# Fitting a nanobody to nucleoside 2-deoxyribosyltransferase

How does a binder grip a surface where greasy side chains, acidic groups and bare backbone lie side by side? It has to shield the hydrophobic parts from water while finding partners for the polar groups it buries. That is the problem at this site, a set of loops and neighboring helices on nucleoside 2-deoxyribosyltransferase from Chloroflexota.

The target sequence: MSRIYIAGPLFNTHERWYLERIAEALEGAGHTTFLPHRDAGLVDFTAPGAQARIFRDDIAALDACDRCVALLTGADQDSGTSAELGYMFARGVPCFGLSDDFRYLNNMIWGICGEGGRIAKDIPGLLELLRMDAGDAG

The starting binder, a 117-residue nanobody: QVQLVESGGGLVQPGGSLRLSCAASRSLDGLIYMGWYRQAPGKERESVASHLLGRGPGYADSVKGRFTISRDNAKNTVYLQMNSLKPEDTAVYYCTTQLEGEEEPSWGQGTQVTVSS

Predicted starting complex, target first:
């Protein structure tokens, strides 16, 4: 069963909004998703050991997913998104990118996303790439 | 040391709105964390809203959809917009921040919010 980690920058309202639209589309297609700002929730950063606890929770969320979808919009990719892609790639998890503006993509990010073959320009394209990948799992 | 001063609390009827402000004594450049906590009489202090750099905002279930954390970098101010207020939101609200390089978070003195008919 496909459970998809949704990676992307979370710094402003339109980034978070679009990630929510991506999650809705993936769930409408029958996948389950983990979207960090929706699902990780409240963070108590004031307690001792908070940073390590957040890291472990993030790793647990990544480990629970068997696909990764990353929003790659922007002049440079978000460092957290890039780290999550690297982690999932090293686990052997198929990683997919969505870029609805066409800009130069970092070679590592491009390579992680199927050497460009798992990068879509829009949500329908992303859903198609995921559908084709599920057929290959057999 | 960053000094934080909350304001914008007060008495409001159920269903009303308030905007809490948290003014910092210096630049919030390098801010890694900002949050709002509240403490009702006889209860433990609880987190209600957080924003961790690179993760985005999070909210307690009891306030999700009603409260919004934000900041204005030009004014060195953190905000909590509170809509659809309920009597159970009555508490002293505290602002907290942590800047890059600080060992401990900074805390404000608190502002009282009272939601009553």
């Amino acid at each position: 069963m496909s459970r998809i980690y949704i990676a992307g920058p979370l710094f402003n309202t339109h980034e978070r909004w679009y990630l929510e639209r991506i999650a809705e589309a993936l769930e409408g297609a029958g996948h389950t998703t983990f979207l960090p700002h929706r699902d990780a929730g409240l963070v108590d950063f004031t307690a001792p050991g908070a940073q390590a606890r957040i890291f472990r929770d993030d790793i647990a969320a990544l480990d629970a997913c068997d696909r990764c979808v990353a929003l790659l919009t922007g002049a440079d990719q978000d460092s957290g998104t890039s780290a999550e892609l690297g982690y999932m790639f090293a686990r052997g998890v198929p990683c997919f990118g969505l870029s609805d503006d066409f800009r130069y993509l970092n070679n590592m990010i491009w390579g992680i996303c199927g050497e460009g073959g798992r990068i879509a320009k829009d949500i329908p394209g992303l859903l198609e790439l995921l559908r084709m990948d599920a057929g290959d799992a057999g | 040391q960053v000094q934080l001063v909350e304001s914008g609390g007060g008495l409001v009827q159920p269903g009303g709105s308030l905007r809490l402000s948290c003014a910092a004594s210096r630049s919030l450049d390098g801010l890694i964390y900002m949050g709002w906590y509240r403490q009702a009489p006889g209860k433990e202090r609880e987190s209600v809203a957080s924003h961790l750099l690179g993760r985005g905002p999070g909210y307690a279930d009891s306030v999700k959809g009603r409260f919004t954390i934000s900041r204005d970098n030009a004014k060195n101010t953190v905000y909590l917009q509170m809509n659809s207020l309920k009597p159970e939101d009555t508490a002293v609200y505290y602002c907290t921040t942590q800047l890059e390089g600080e060992e401990e978070p900074s805390w404000g003195q608190g502002t009282q919010v009272t939601v009553s008919s």

All structures and outcomes here are computed predictions, and real binding may differ. Residues are numbered sequentially along each chain, without an antibody numbering scheme.

Initially, the binder's Y33 and S50 hydrogen-bond to the backbone of target V43, and its R55 forms a salt bridge with target D58. Binder I32, Y33 and L52 gather around target F45. Each design applies script-chosen replacements to the incumbent, the best binder so far.

## Design 1: Y55 and F57

CDR2 takes R to Y at position 55 and P to F at position 57. This variant is expected to bind about as well as the incumbent, which stays.

Y55 trades the salt bridge to target D58 for a hydrogen bond and broader packing. F57 gives up proline's contact with target R16 but forms a backbone hydrogen bond to target H37. Gains and losses plausibly cancel.

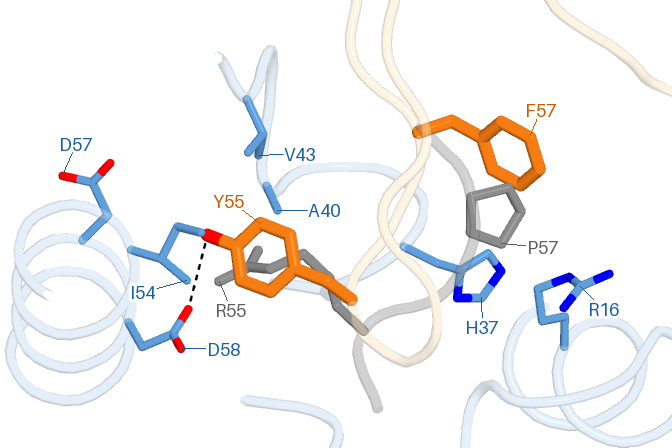
Binder replacements Y55 and F57 near target R16, H37 and D58, with old side chains gray, new ones orange and target residues blue. In every panel, a dashed line is a polar contact in that particular model; the discussion ignores those that don't recur across predictions.

## Design 2: Y53, E54 and F105

The replacements are L to Y at position 53, G to E at position 54 and P to F at position 105. Of variant and incumbent, the better predicted binder is the variant, so all three carry forward.

In CDR3, F105 keeps proline's contact with target T46 and also reaches target F45, though binder I32 loses its packing there. Y53 meets target F11 as leucine did, while position 54 remains peripheral. Pairing aromatic rings may help, but no replacement can take sole credit.

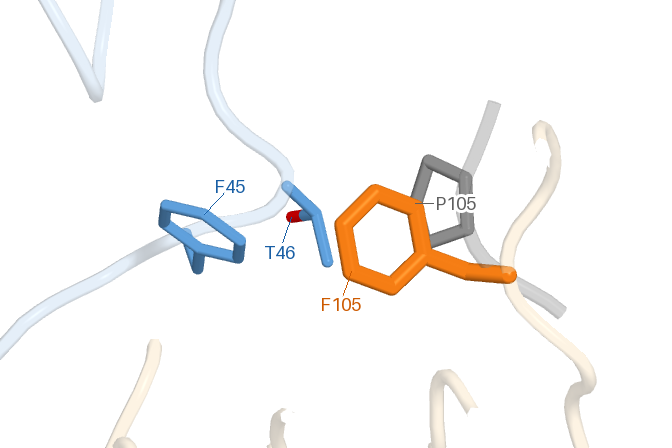
P to F at position 105, beside target F45 and T46.

## Design 3: P53, G54 and D102

This design combines Y to P at position 53, E to G at position 54 and E to D at position 102. It is predicted to underperform the incumbent.

P53 still rests against target F11, G54 only grazes the target, and position 102 has no lasting contact either way. The contacts explain little, though proline and glycine could alter the shape of CDR2.

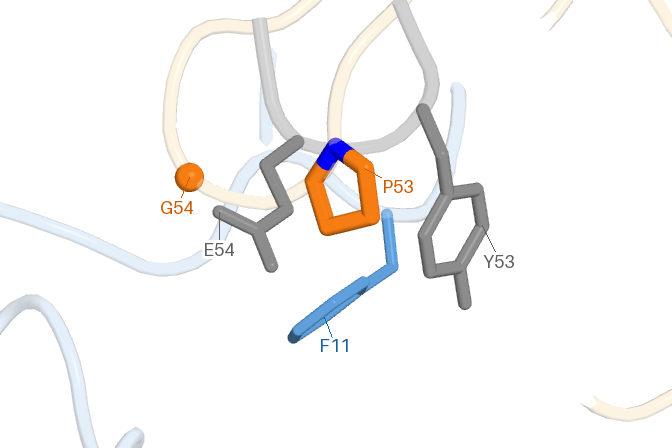
Binder replacements P53 and G54 near target F11.

## Design 4: I31 and T50

With L to I at position 31 and S to T at position 50, the variant is expected to bind more strongly than the incumbent. Both replacements are kept.

In CDR2, T50 preserves serine's hydrogen bond and packing with target V43 and adds packing against target L42. Threonine's extra methyl group seems well suited to this greasy stretch. Binder Y33 also gains a hydrogen bond to the backbone of target F45, and binder R55 reaches target P36. I31 makes no steady contact, but could contribute indirectly.

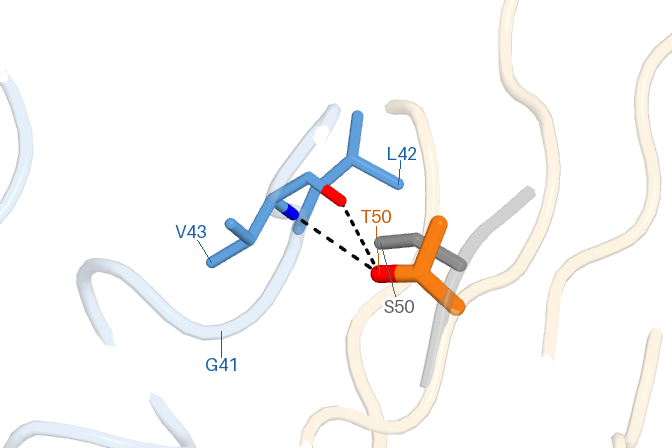
S to T at position 50, beside target G41, L42 and V43.

## Design 5: M50, F52 and Y55

CDR2 receives T to M at position 50, L to F at position 52 and R to Y at position 55. Between this variant and the incumbent, the incumbent is by far the better predicted binder.

The variant cannot be placed reliably, so its contacts are unknown. It removes the hydroxyl beside target V43 and the charge facing target D58, while enlarging a side chain against target F45. Any of these could hurt.

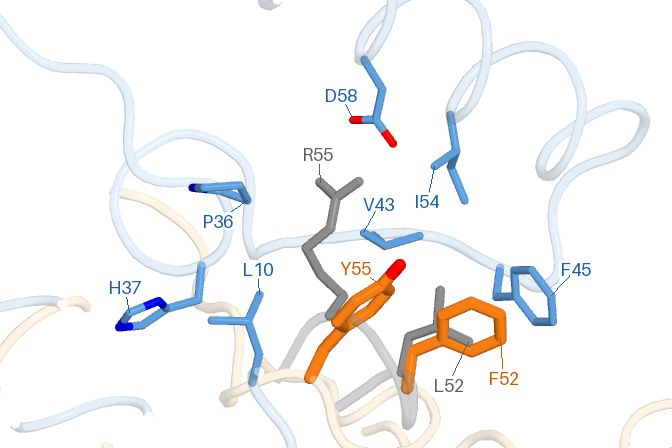
Binder replacements Y55 and F52, laid onto the earlier design's pose near target F45, I54 and D58.

## Design 6: R50, I53 and L59

The binder with T to R at position 50, Y to I at position 53 and Y to L at position 59 falls far short of the incumbent in predicted binding.

R50 touches target L42 but loses its hold on target V43, and binder Y33 loses both hydrogen bonds to the target backbone. I53 merely brushes target F11, and position 59 stays marginal. Arginine may be too long to let the target loop settle close.

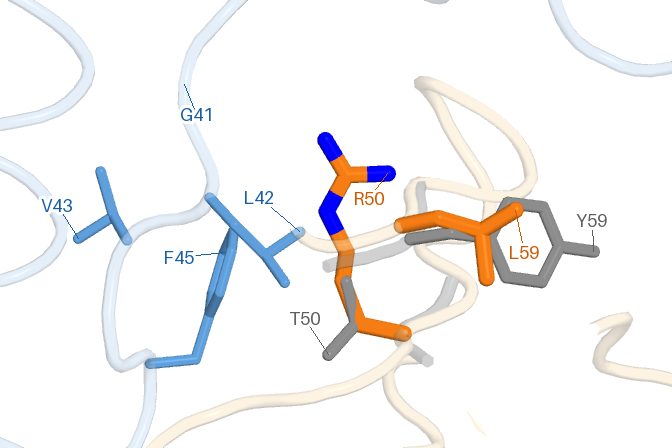
Binder replacements R50 and L59 near target L42, V43 and F45.

## Design 7: I59, K98 and R100

Here the changes are Y to I at position 59, Q to K at position 98 and E to R at position 100. Stronger binding is predicted, and this variant becomes the incumbent.

I59 skims target L42 as tyrosine did. In CDR3, K98 loses glutamine's faint touch on target F45, and position 100 still has no steady partner. Direct contacts do not explain the gain. Added positive charge might complement the acidic target, but that is an inference.

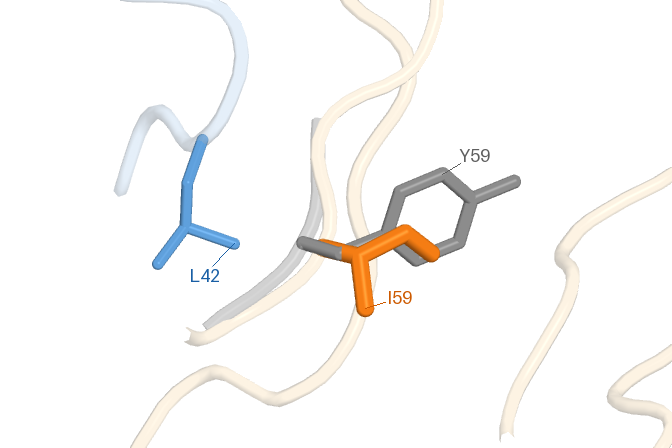
Y to I at position 59, beside target L42.

## Design 8: V32, V52 and M58

This variant carries I to V at position 32, L to V at position 52 and G to M at position 58. Of the two binders, the incumbent is predicted to be much the stronger.

No dependable bound arrangement emerges. The shorter valines may cover target F45 less well, and methionine may crowd the spot where glycine skirts target G41 and L42.

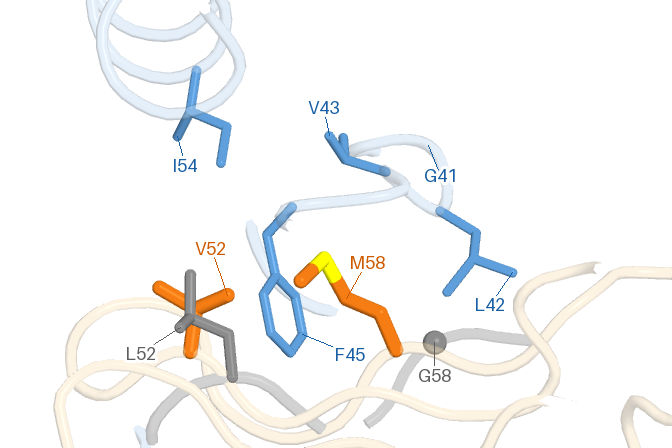
Binder replacements M58 and V52 near target G41, L42 and F45.

## Design 9: Q96 and H105

CDR3 takes T to Q at position 96 and F to H at position 105. The resulting binder is predicted to trail the incumbent by a wide margin.

Its placement is uncertain. In the incumbent, F105 lies against target F45 and T46, where the more polar histidine may be a poor substitute. Glutamine also adds length where T96 just reaches target T46.

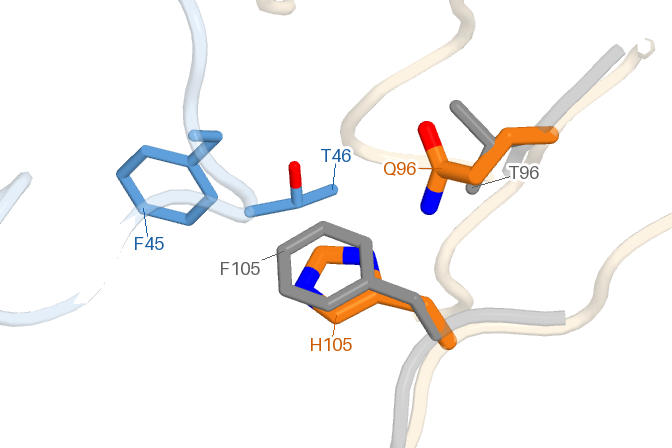
Binder replacements H105 and Q96 near target F45 and T46.

## Design 10: P53, A56 and P105

The replacements are Y to P at position 53, G to A at position 56 and F to P at position 105. Binding is expected to be far weaker than the incumbent's.

There is no trustworthy complex to inspect. The aromatic partners of target F11 and F45 at these positions disappear together, and alanine may restrict the CDR2 backbone where it passes target L10, R16 and G41.

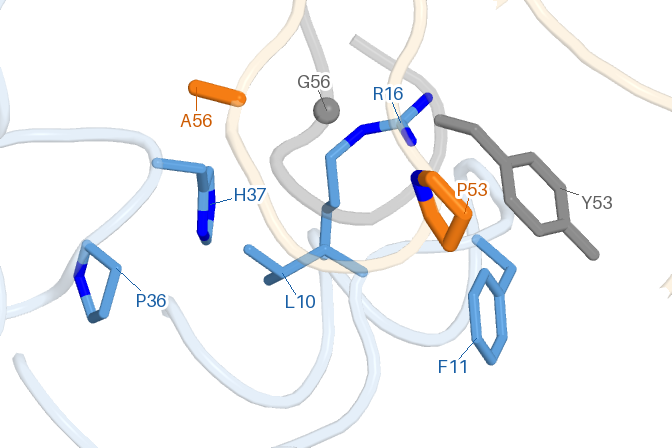
Binder replacements A56 and P53 near target L10, F11 and R16.

## Design 11: N50 and F52

This design pairs T to N at position 50 with L to F at position 52. The better predicted binder, by a long way, is the incumbent.

The variant finds no convincing position on the target. Asparagine can hydrogen-bond but lacks threonine's methyl group for target L42, and phenylalanine may be too bulky beside target F45. The two effects cannot be separated.

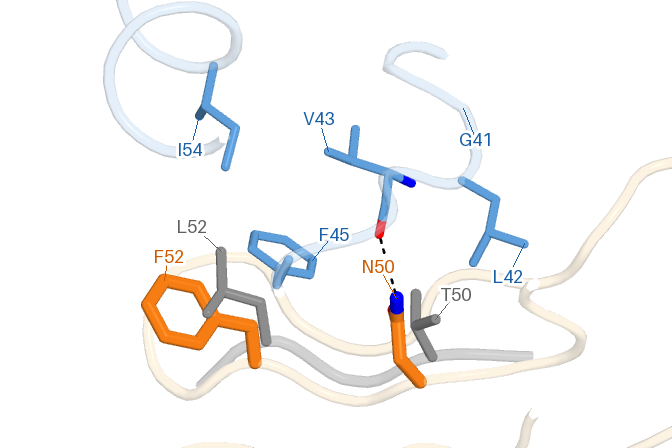
Binder replacements N50 and F52 near target L42, V43 and F45.

## Design 12: S50, L53 and G54

T to S at position 50, Y to L at position 53 and E to G at position 54 restore three starting residues. This binder is predicted to underperform the incumbent badly.

S50 keeps the hydrogen bond to target V43 but lets go of target L42. L53 still meets target F11, whereas G54 loses the packing that E54 makes there in the incumbent. Binder R55 also shifts, losing its hydrogen bond to the backbone of target A40. Several modest losses may add up.

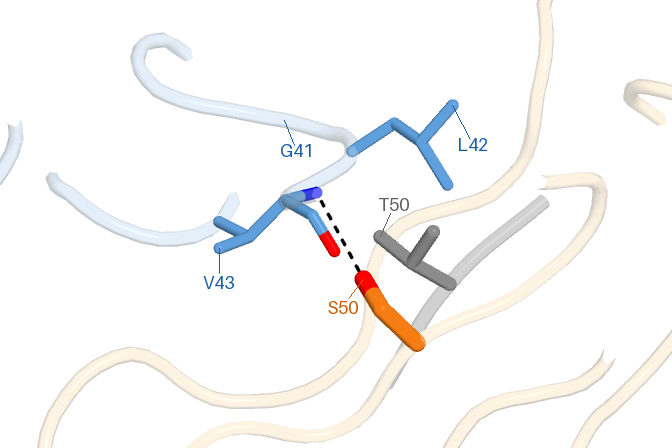
T to S at position 50, beside target G41, L42 and V43.

## Design 13: M52 and Y58

With L to M at position 52 and G to Y at position 58, the variant is expected to bind much more weakly than the incumbent.

Its bound geometry is unresolved. Flexible methionine may fit target F45 less snugly than leucine, and tyrosine may lack room beside target G41 and L42. As in design 8, both positions change, so neither can be singled out.

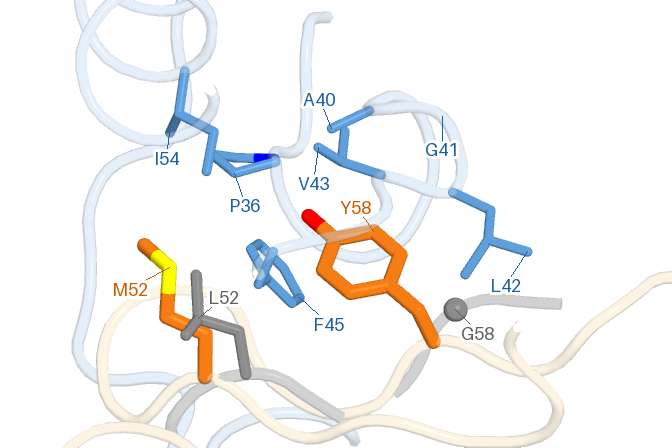
Binder replacements M52 and Y58 near target G41, L42 and F45.

## Design 14: Y54 and P105

The changes are E to Y at position 54 and F to P at position 105. Between variant and incumbent, predicted binding heavily favors the incumbent.

Y54 leaves target F11, and P105 retains target T46 but loses target F45. Binder Y33 and T50 also lose their hydrogen bonds to target V43, suggesting that changes at the edges can unseat the center.

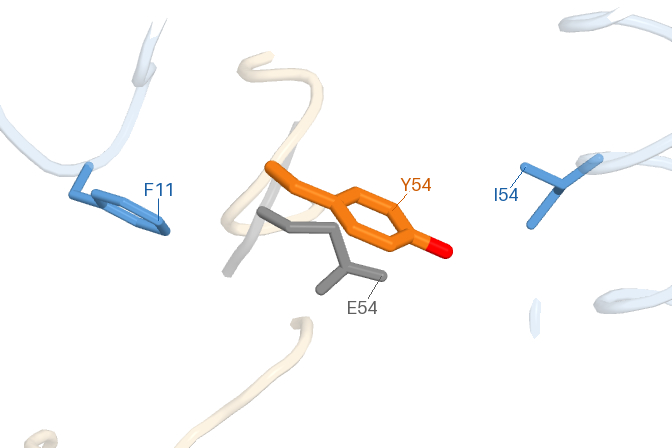
E to Y at position 54, near target F11 and I54.

## Design 15: W33, F53 and K56

This binder has Y to W at position 33, Y to F at position 53 and G to K at position 56. Its modelled binding lags far behind the incumbent's.

Its contacts cannot be assigned with confidence. In CDR1, tryptophan may fail to reproduce Y33's hydrogen bonds to the backbone of target V43 and F45. The lost hydroxyl at position 53 or the long lysine at 56 could also matter.

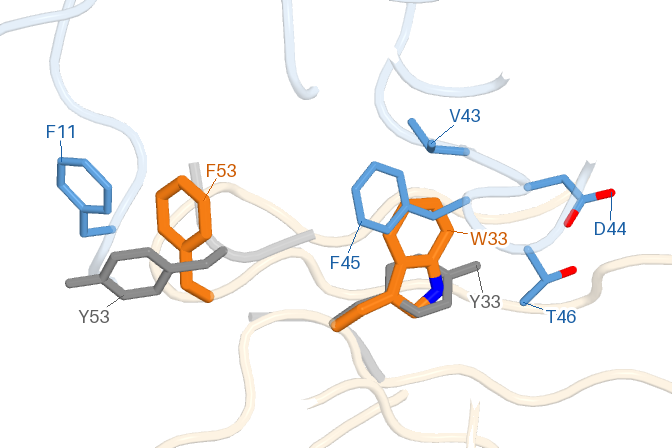
Binder replacements W33 and F53, laid onto the earlier design's pose near target F11, V43 and F45.

## Design 16: Y32 and R54

I to Y at position 32 accompanies E to R at position 54. The variant is expected to bind far less strongly than the incumbent.

Y32 packs against target F45, and R54 leaves target F11 to form salt bridges with target D78 and E84. Meanwhile, binder R55 loses target P36 and G41, and binder P57 loses target R16. Reaching new partners may pull CDR2 away from its existing ones.

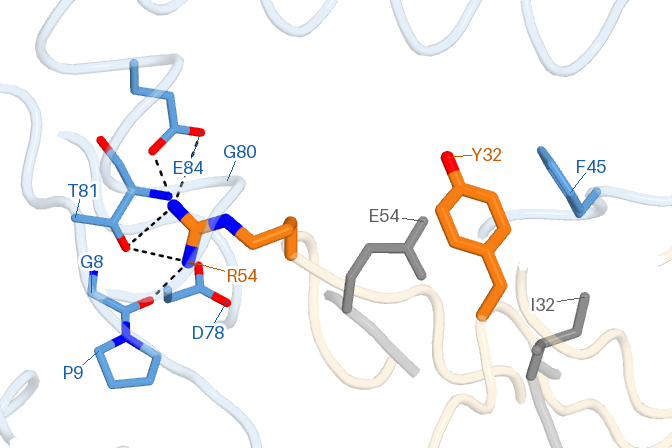
Binder replacements R54 and Y32 near target F45, D78 and E84.

## The resulting nanobody

Design 7 is the overall best, with a confidently modelled interface and far better predicted binding than the start. It carries Y53, E54 and F105 from design 2, I31 and T50 from design 4, and its own I59, K98 and R100.

Its sequence: QVQLVESGGGLVQPGGSLRLSCAASRSLDGIIYMGWYRQAPGKERESVATHLYERGPGIADSVKGRFTISRDNAKNTVYLQMNSLKPEDTAVYYCTTKLRGEEEFSWGQGTQVTVSS

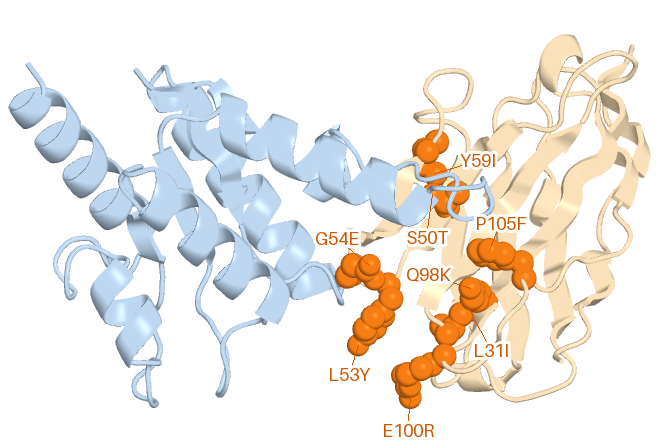
The whole final complex, with the target pale blue, the binder pale orange and side chains that differ from the start as orange spheres.

## What this target wants from a binder

The predictions favor a close fit to the target loop from L42 to T46. Binder Y33 and T50 hydrogen-bond to its backbone while packing against its side chains, and position 50 appears best served by a small residue with both a hydroxyl and a methyl group. Hydrophobic binder L52 and F105 cover target F45. From the framework, Y37 hydrogen-bonds to target D44 and W107 rests on target T46.

Alongside that loop, the favored CDR2 sets Y53 and E54 against target F11, positive R55 against target D58, and P57 against target R16. The salt bridge may be exchangeable, since Y55 with F57 ties the starting design. Positive residues at binder positions 98 and 100 may help without steady contact.

The predictions disfavor designs that enlarge binder position 50, replace L52 or F105, put proline at 53, or add side chains to G56 and G58, although each warning comes from combined replacements. They also caution against gaining new salt bridges at the expense of established packing.